# Tuning a minibinder against a Euzebya SnoaL-like protein

The target was a SnoaL-like domain-containing protein from Euzebya.

Target sequence: MPDSPASEPRPTNPRATVEAYFAAVNARDFDALAALFAEDATFSPVGSRDRQGRADIAAYYPPLLAGFERGTDTPTRISVADRVVTVEIGFEGRTVGGADIAFDAVDVFDIDEDGHIARLSLWYDTRDVARQVRAANG

Starting binder: EPRSAMEILARAFEDYRLSEEDFEEILDAASGGDPERKRSLKAAVEEFARNYLGSDFSVPRKRNADSNGVFYARDEPPFLFLYMALEAAIRR

Co-folded model of the target and the binder:
Amino acid sequence: MPDSPASEPRPTNPRATVEAYFAAVNARDFDALAALFAEDATFSPVGSRDRQGRADIAAYYPPLLAGFERGTDTPTRISVADRVVTVEIGFEGRTVGGADIAFDAVDVFDIDEDGHIARLSLWYDTRDVARQVRAANG
Amino acid sequence: EPRSAMEILARAFEDYRLSEEDFEEILDAASGGDPERKRSLKAAVEEFARNYLGSDFSVPRKRNADSNGVFYARDEPPFLFLYMALEAAIRR
Repeated sequence: MPDSPASEPRPTNPRATVEAYFAAVNARDFDALAALFAEDATFSPVGSRDRQGRADIAAYYPPLLAGFERGTDTPTRISVADRVVTVEIGFEGRTVGGADIAFDAVDVFDIDEDGHIARLSLWYDTRDVARQVRAANG
Repeated sequence: EPRSAMEILARAFEDYRLSEEDFEEILDAASGGDPERKRSLKAAVEEFARNYLGSDFSVPRKRNADSNGVFYARDEPPFLFLYMALEAAIRR
């Protein structure tokens, strides 16, 4: 009896990968987060140097997030065009110094055929965030 | 009047200016004047800054009086990450 062609689902559709990204970031699961990137991925975070490769990209998150006693990225709008996912985000959190921080951001993901993040850029008003942190310290 | 490291940092950041003198004063205050602790804090700040801003980043030197003194890396966005590095060092 010939097998039904395995209706093997695509490894990860673009939206599912992006949802896993936010779940990992919000859980501070840095191993899961790193695994979502392609080995040769690129990352362009505004205000910080560009990064190349999974290991270099993964190093972005732990020291930055350690500055927050809590922080949550909430996707507020997700737009998918082919394998590009654009996400509007509301961030809310508190720094370890006691500053309440809130800002909007945009992430743009390119998802490869294996369901990994091949390219990520993120955009937000770094000056506004700096002002919020400074204001809480006087 | 003595100032805490956070007060000095906040003032330096208000005009998006952080001179070498401000940087040293912040580290002095955060270390309580202990030279070994100051070296350790400085190294931690530099490592954080190199991670996020790259090896080419440096704290600006004060310029002559005709140029309004301080030339700093005020072209956003480096100041956010430098502020965060100093805050993290101050708080351990």

Every structure and binding effect described here was predicted by computation, not measured.

## 1. F13→M/L80→F/F81→V

In the starting binder, the first parent, F13 grazed target R134, L80 lay against target Y124, T126, V129 and A130, and F81 covered target G47 and S48. The predicted verdict was a badly impaired binder, so the parent stayed. No reliable pose emerged; reshaping two neighboring packing residues may have spoiled the fit.

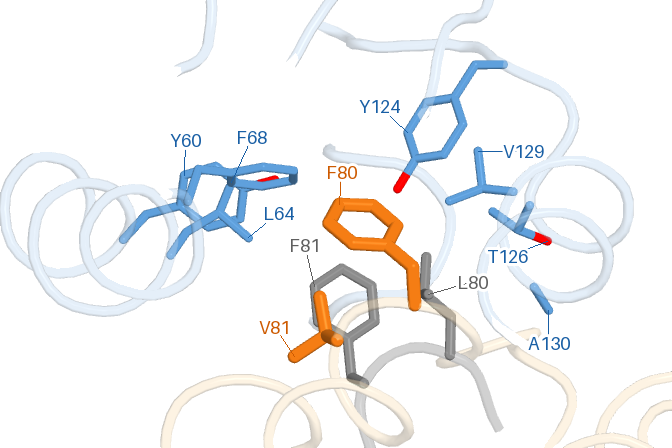
L80→F/F81→V near target L64, Y124 and V129, with old side chains gray, new ones orange and target residues blue. Here and below, any dashes link polar atoms that lie close in one sampled model; the description keeps to bonds found in a majority of the models.

## 2. N51→D/F81→Y

Binder N51 hydrogen-bonded to target R49 and R51, while F81 rested on target G47 and S48. The modelled interaction lost much of the parent's strength. The mutant could not be placed confidently, perhaps because tyrosine's hydroxyl was hard to accommodate.

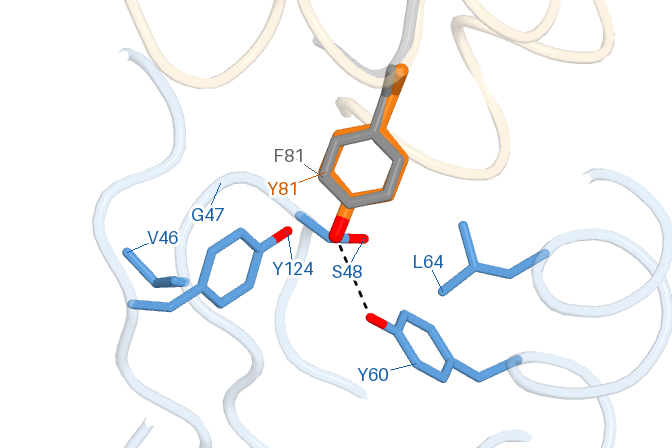
F81→Y near target G47, S48 and Y60.

## 3. Y52→R/Y83→F/E87→S

Binder Y52 nestled against target Y60, P63 and L64; Y83 and E87 hydrogen-bonded to target N137. Together, the replacements were a major setback for predicted binding. The pose became uncertain, plausibly through loss of both aromatic packing and hydrogen bonds.

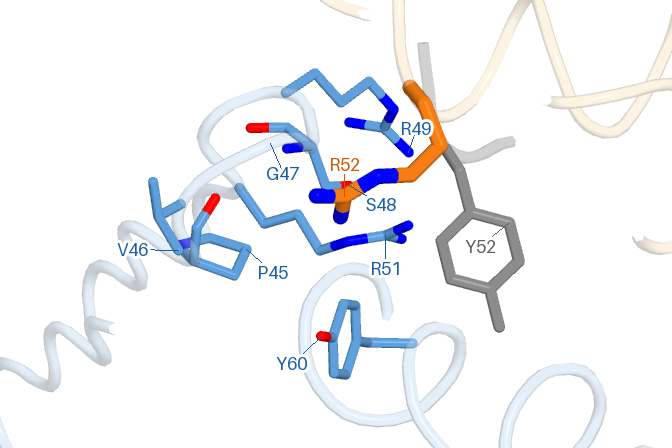
Y52→R laid onto the parent's pose, near target S48, R49 and Y60.

## 4. A10→G/Y16→I/P77→V

Binder A10 brushed the target near R134, Y16 packed and hydrogen-bonded with target R127, and P77 had no regular partner. This mutant was expected to bind far less well than the parent. Its placement was unresolved; glycine may have loosened the first helix, and isoleucine lacks tyrosine's hydroxyl.

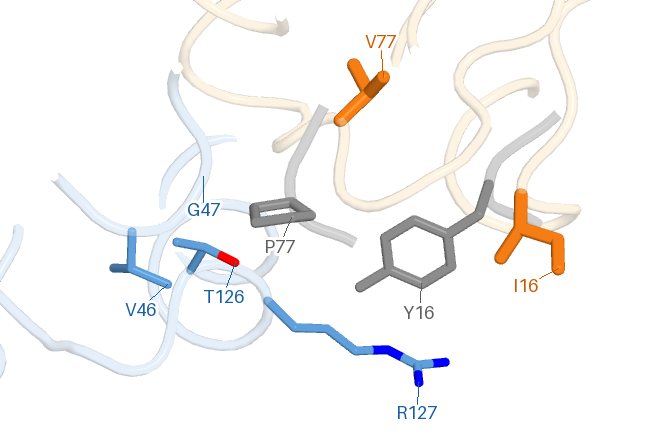
Y16→I/P77→V laid onto the parent's pose, near target G47 and R127.

## 5. R50→Q/G54→Y/E76→D

Binder R50 and G54 only skimmed target R49, and E76 made no lasting contact. The prediction was for greatly diminished binding. No dependable pose emerged, and those sparse contacts did not explain the loss.

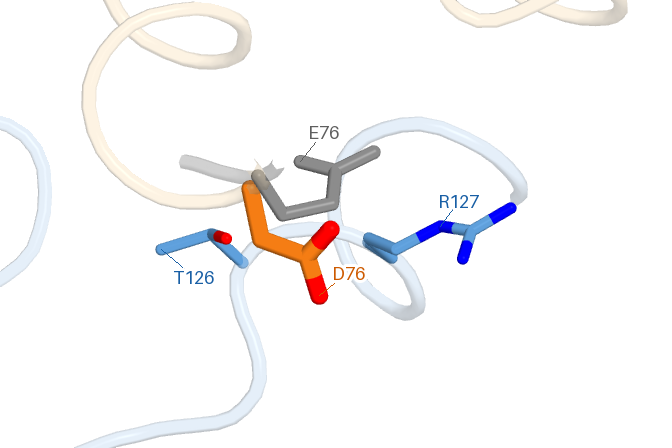
E76→D beside target T126 and R127.

## 6. F13→M/S31→A/P77→S/A88→V

Binder F13 grazed target R134, while S31, P77 and A88 had no consistent target partners. Binding was computed to be tighter, and this mutant became the parent.

M13 now packed against target V133 and R134, S77 against target G47, and V88 against target A66. Flexible methionine and the larger valine may have filled gaps, although no replacement was tested alone.

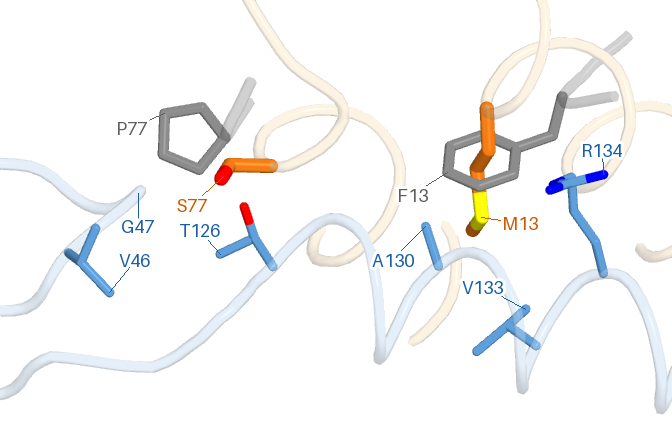
F13→M/P77→S near target G47, V133 and R134.

## 7. E14→D/E76→P

Binder E14 scarcely reached target R134. In this parent, E76 lay against target T126, R127 and A130, hydrogen-bonding to the first two, but sat near the target's acidic D125. The predicted verdict was an improved binder, and both replacements were kept.

D14 formed a salt bridge with target R134, while P76 preserved the packing without the charge. Added attraction, relieved repulsion or both probably helped.

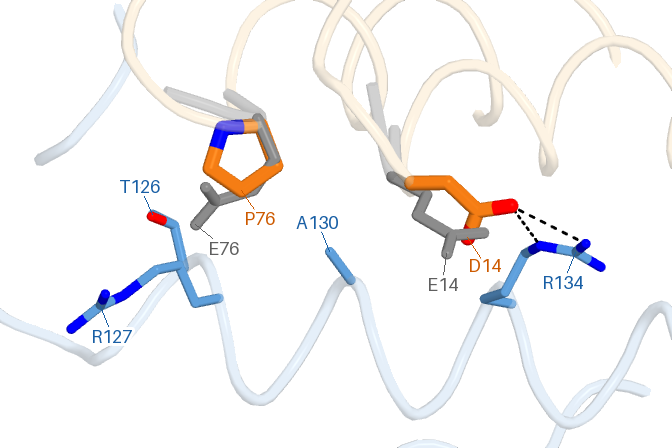
E14→D/E76→P near target T126, R127, A130 and R134.

## 8. D14→E/M84→A/R91→Y

Binder D14 paired with target R134, M84 covered target G67 and F68, and R91 hydrogen-bonded to the backbone of target V96. The modelled interaction was far weaker than the parent's. No convincing pose remained; alanine probably left a gap, and both polar links may have suffered.

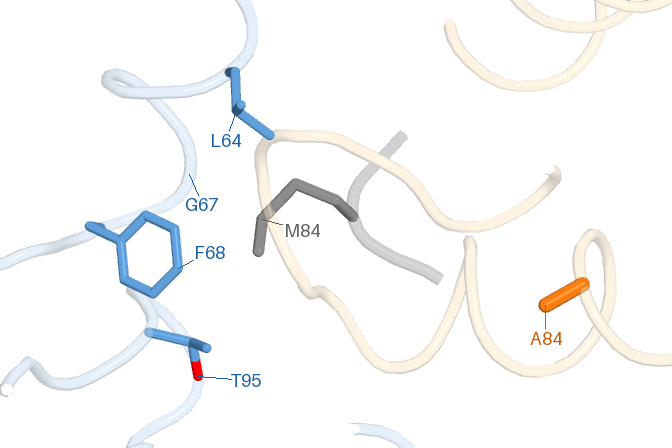
M84→A laid onto the parent's pose, near target G67 and F68.

## 9. F48→I/D75→A

Binder F48 leaned on target P63, and D75 lightly touched target T126. The pair proved a severe setback for predicted binding. With no trustworthy pose, one guess was that isoleucine could not reproduce an aromatic ring's fit against proline.

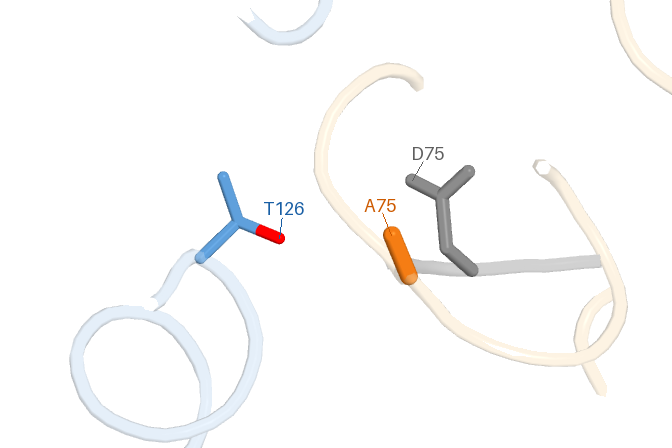
D75→A beside target T126.

## 10. L80→H/R91→E

Binder L80 sat among target T126, V129, A130 and V133, and R91 bonded to the target backbone at V96. The mutant was expected to fall far short of the parent. Its pose was uncertain. Polar histidine probably suited the largely nonpolar patch poorly, and glutamate cannot donate arginine's hydrogen bond.

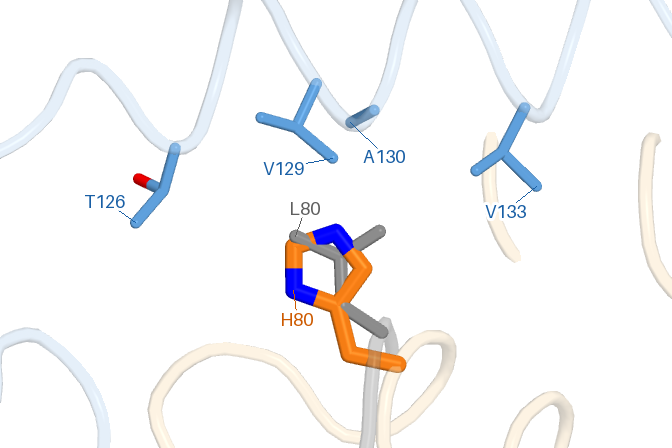
L80→H laid onto the parent's pose, near target T126, V129, A130 and V133.

## 11. A10→G/N51→F/S77→R

Binder A10 packed against target R134 and N137, N51 hydrogen-bonded to target R49 and R51, and S77 met target G47. Predicted binding was sharply diminished.

F51 kept the backbone bonds and gained packing against target R51, A59 and P63, but lost the side-chain bond. G10 traded its packing for a backbone bond, and R77 shifted to target V46 and T126. Binder M13 and D14 also lost packing, suggesting a poorly seated first helix.

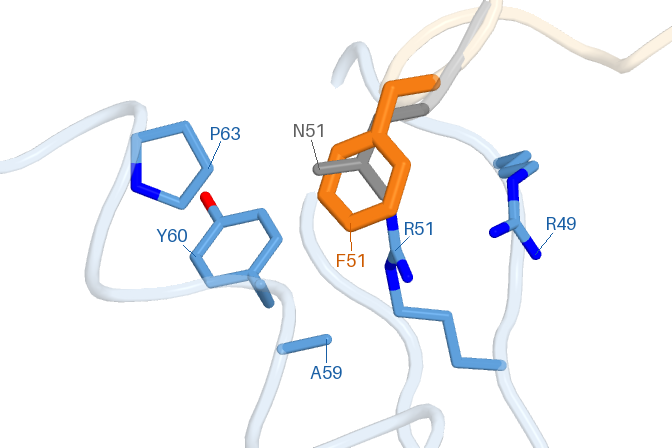
N51→F near target R49, R51, A59 and P63.

## 12. M6→A/S77→Y

Binder M6 just reached target N137, and S77 sat against target G47. Much weaker binding was computed. The mutant found no reliable placement, possibly because tyrosine was too bulky so near the target backbone.

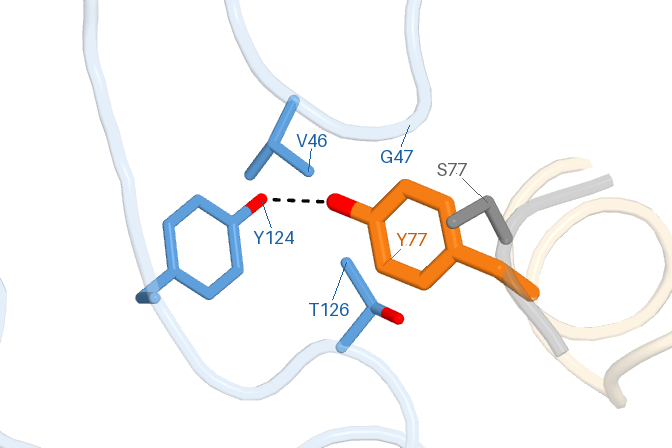
S77→Y near target V46, G47, Y124 and T126.

## 13. M6→L/D14→E/Y16→E/F81→S

Binder M6 brushed target N137, D14 paired with target R134, Y16 lay on target R127, and F81 on target S48. The predicted verdict was a heavily impaired binder.

L6 changed little, and E16 gained a salt bridge to target R127. However, E14 lost the bridge to target R134 and S81 held no steady contact, losses that apparently outweighed the gain.

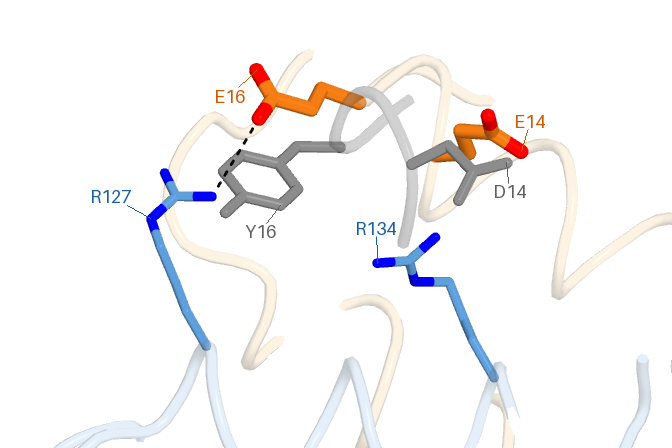
D14→E/Y16→E beside target R127 and R134.

## 14. Y52→W/F81→L

Besides packing, binder Y52 hydrogen-bonded to the backbone of target Y60 and L64; F81 rested on target S48. The modelled interaction lost considerable strength against the parent.

W52 kept its main-chain bonds and some packing but lost tyrosine's side-chain bonds, while L81 merely grazed target L64. Hydrophobicity alone seemed insufficient at this pair of positions.

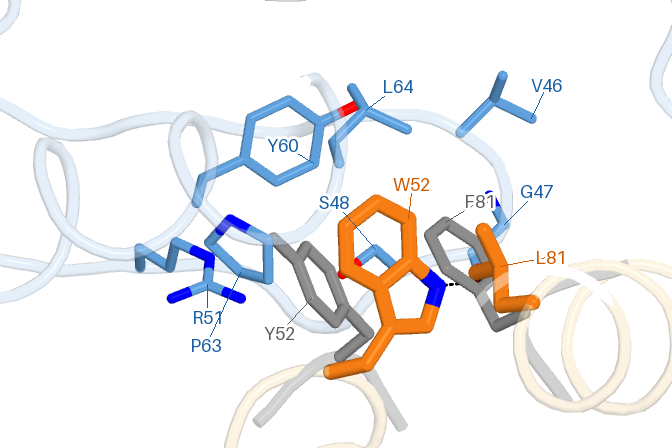
Y52→W/F81→L near target S48, Y60 and L64.

## 15. E7→D/N51→F/F81→W/Y83→K

Binder E7 and Y83 both met target N137, with Y83 also covering target V133. N51 bonded to target R49 and R51, and F81 touched target S48. The combination was a large setback for predicted binding. Without a credible pose, blame could not be assigned, though tryptophan may have crowded its site.

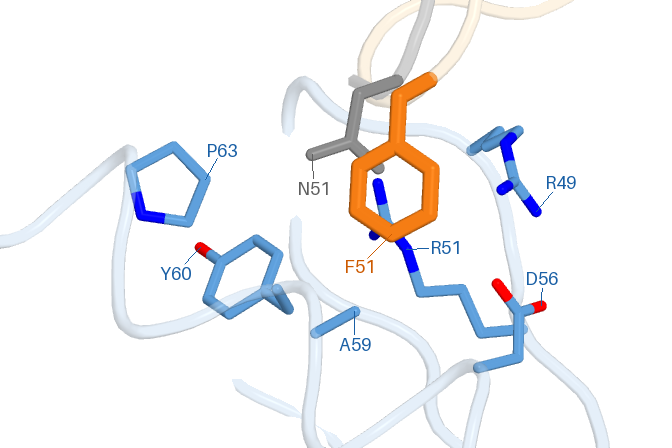
N51→F near target R49, R51 and D56.

## 16. E7→Q/N51→D/Y72→A

Binder E7 lay against target N137, N51 hydrogen-bonded to target R49 and R51, and Y72 had no persistent target contact. This mutant was expected to surpass the parent in binding, and took its place.

D51 kept the backbone bonds and added salt bridges to both target arginines, probably outweighing repulsion from target D56. Q7 still met target N137 and A72 stayed uninvolved, though neither could be excluded as a contributor.

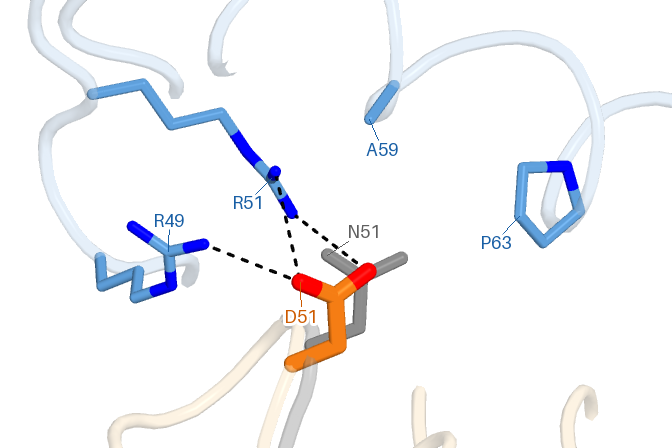
N51→D beside target R49 and R51.

## 17. D51→F/Y52→Q/R74→T/S77→P

Binder D51 bridged target R49 and R51, Y52 nestled against target Y60, P63 and L64, R74's backbone bonded to target R127, and S77 met target G47. Binding was predicted to drop steeply, so the parent stayed. No clear pose emerged, plausibly because the salt bridges and the adjacent aromatic anchor were removed together.

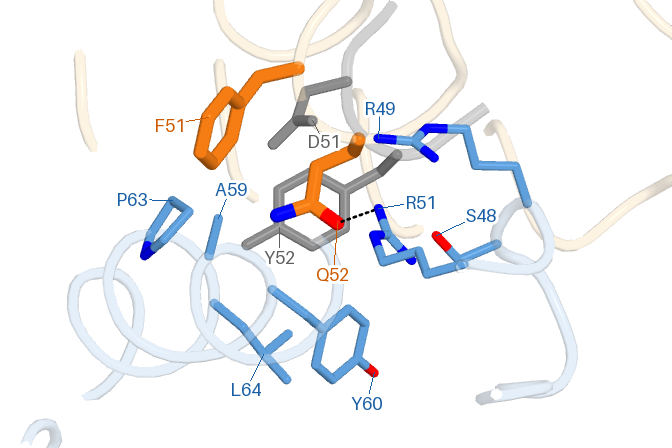
D51→F/Y52→Q near target R49, R51, Y60 and L64.

## The final design and what the target wants

Mutant 16 was the best overall, with far better predicted binding than the start. It carried E7→Q/F13→M/E14→D/S31→A/N51→D/Y72→A/E76→P/P77→S/A88→V.

Final binder: EPRSAMQILARAMDDYRLSEEDFEEILDAAAGGDPERKRSLKAAVEEFARDYLGSDFSVPRKRNADSNGVFAARDPSPFLFLYMALEVAIRR

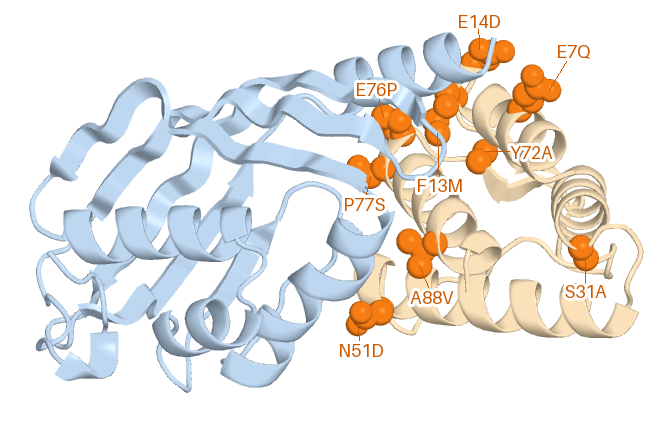
The final complex, with the target pale blue, the binder pale orange and side chains that differ from the start as orange spheres.

The predictions favored aspartate at binder position 14, facing target R134, and at 51, facing target R49 and R51. They also favored keeping the binder's aromatic F48, Y52, F81 and Y83, with nonpolar M13, L80, M84 and V88 against the target's helices. Compact A10, P76 and S77 suited the binder's close approaches, while its R91 supplied a hydrogen bond to the target backbone.

Because replacements always came in groups, individual preferences remained inferences. The predictions disfavored binders with bulk at 77, glycine at 10, the longer glutamate restored at 14 or phenylalanine at 51, and every mutant that replaced Y16, Y52, L80, F81, Y83 or R91.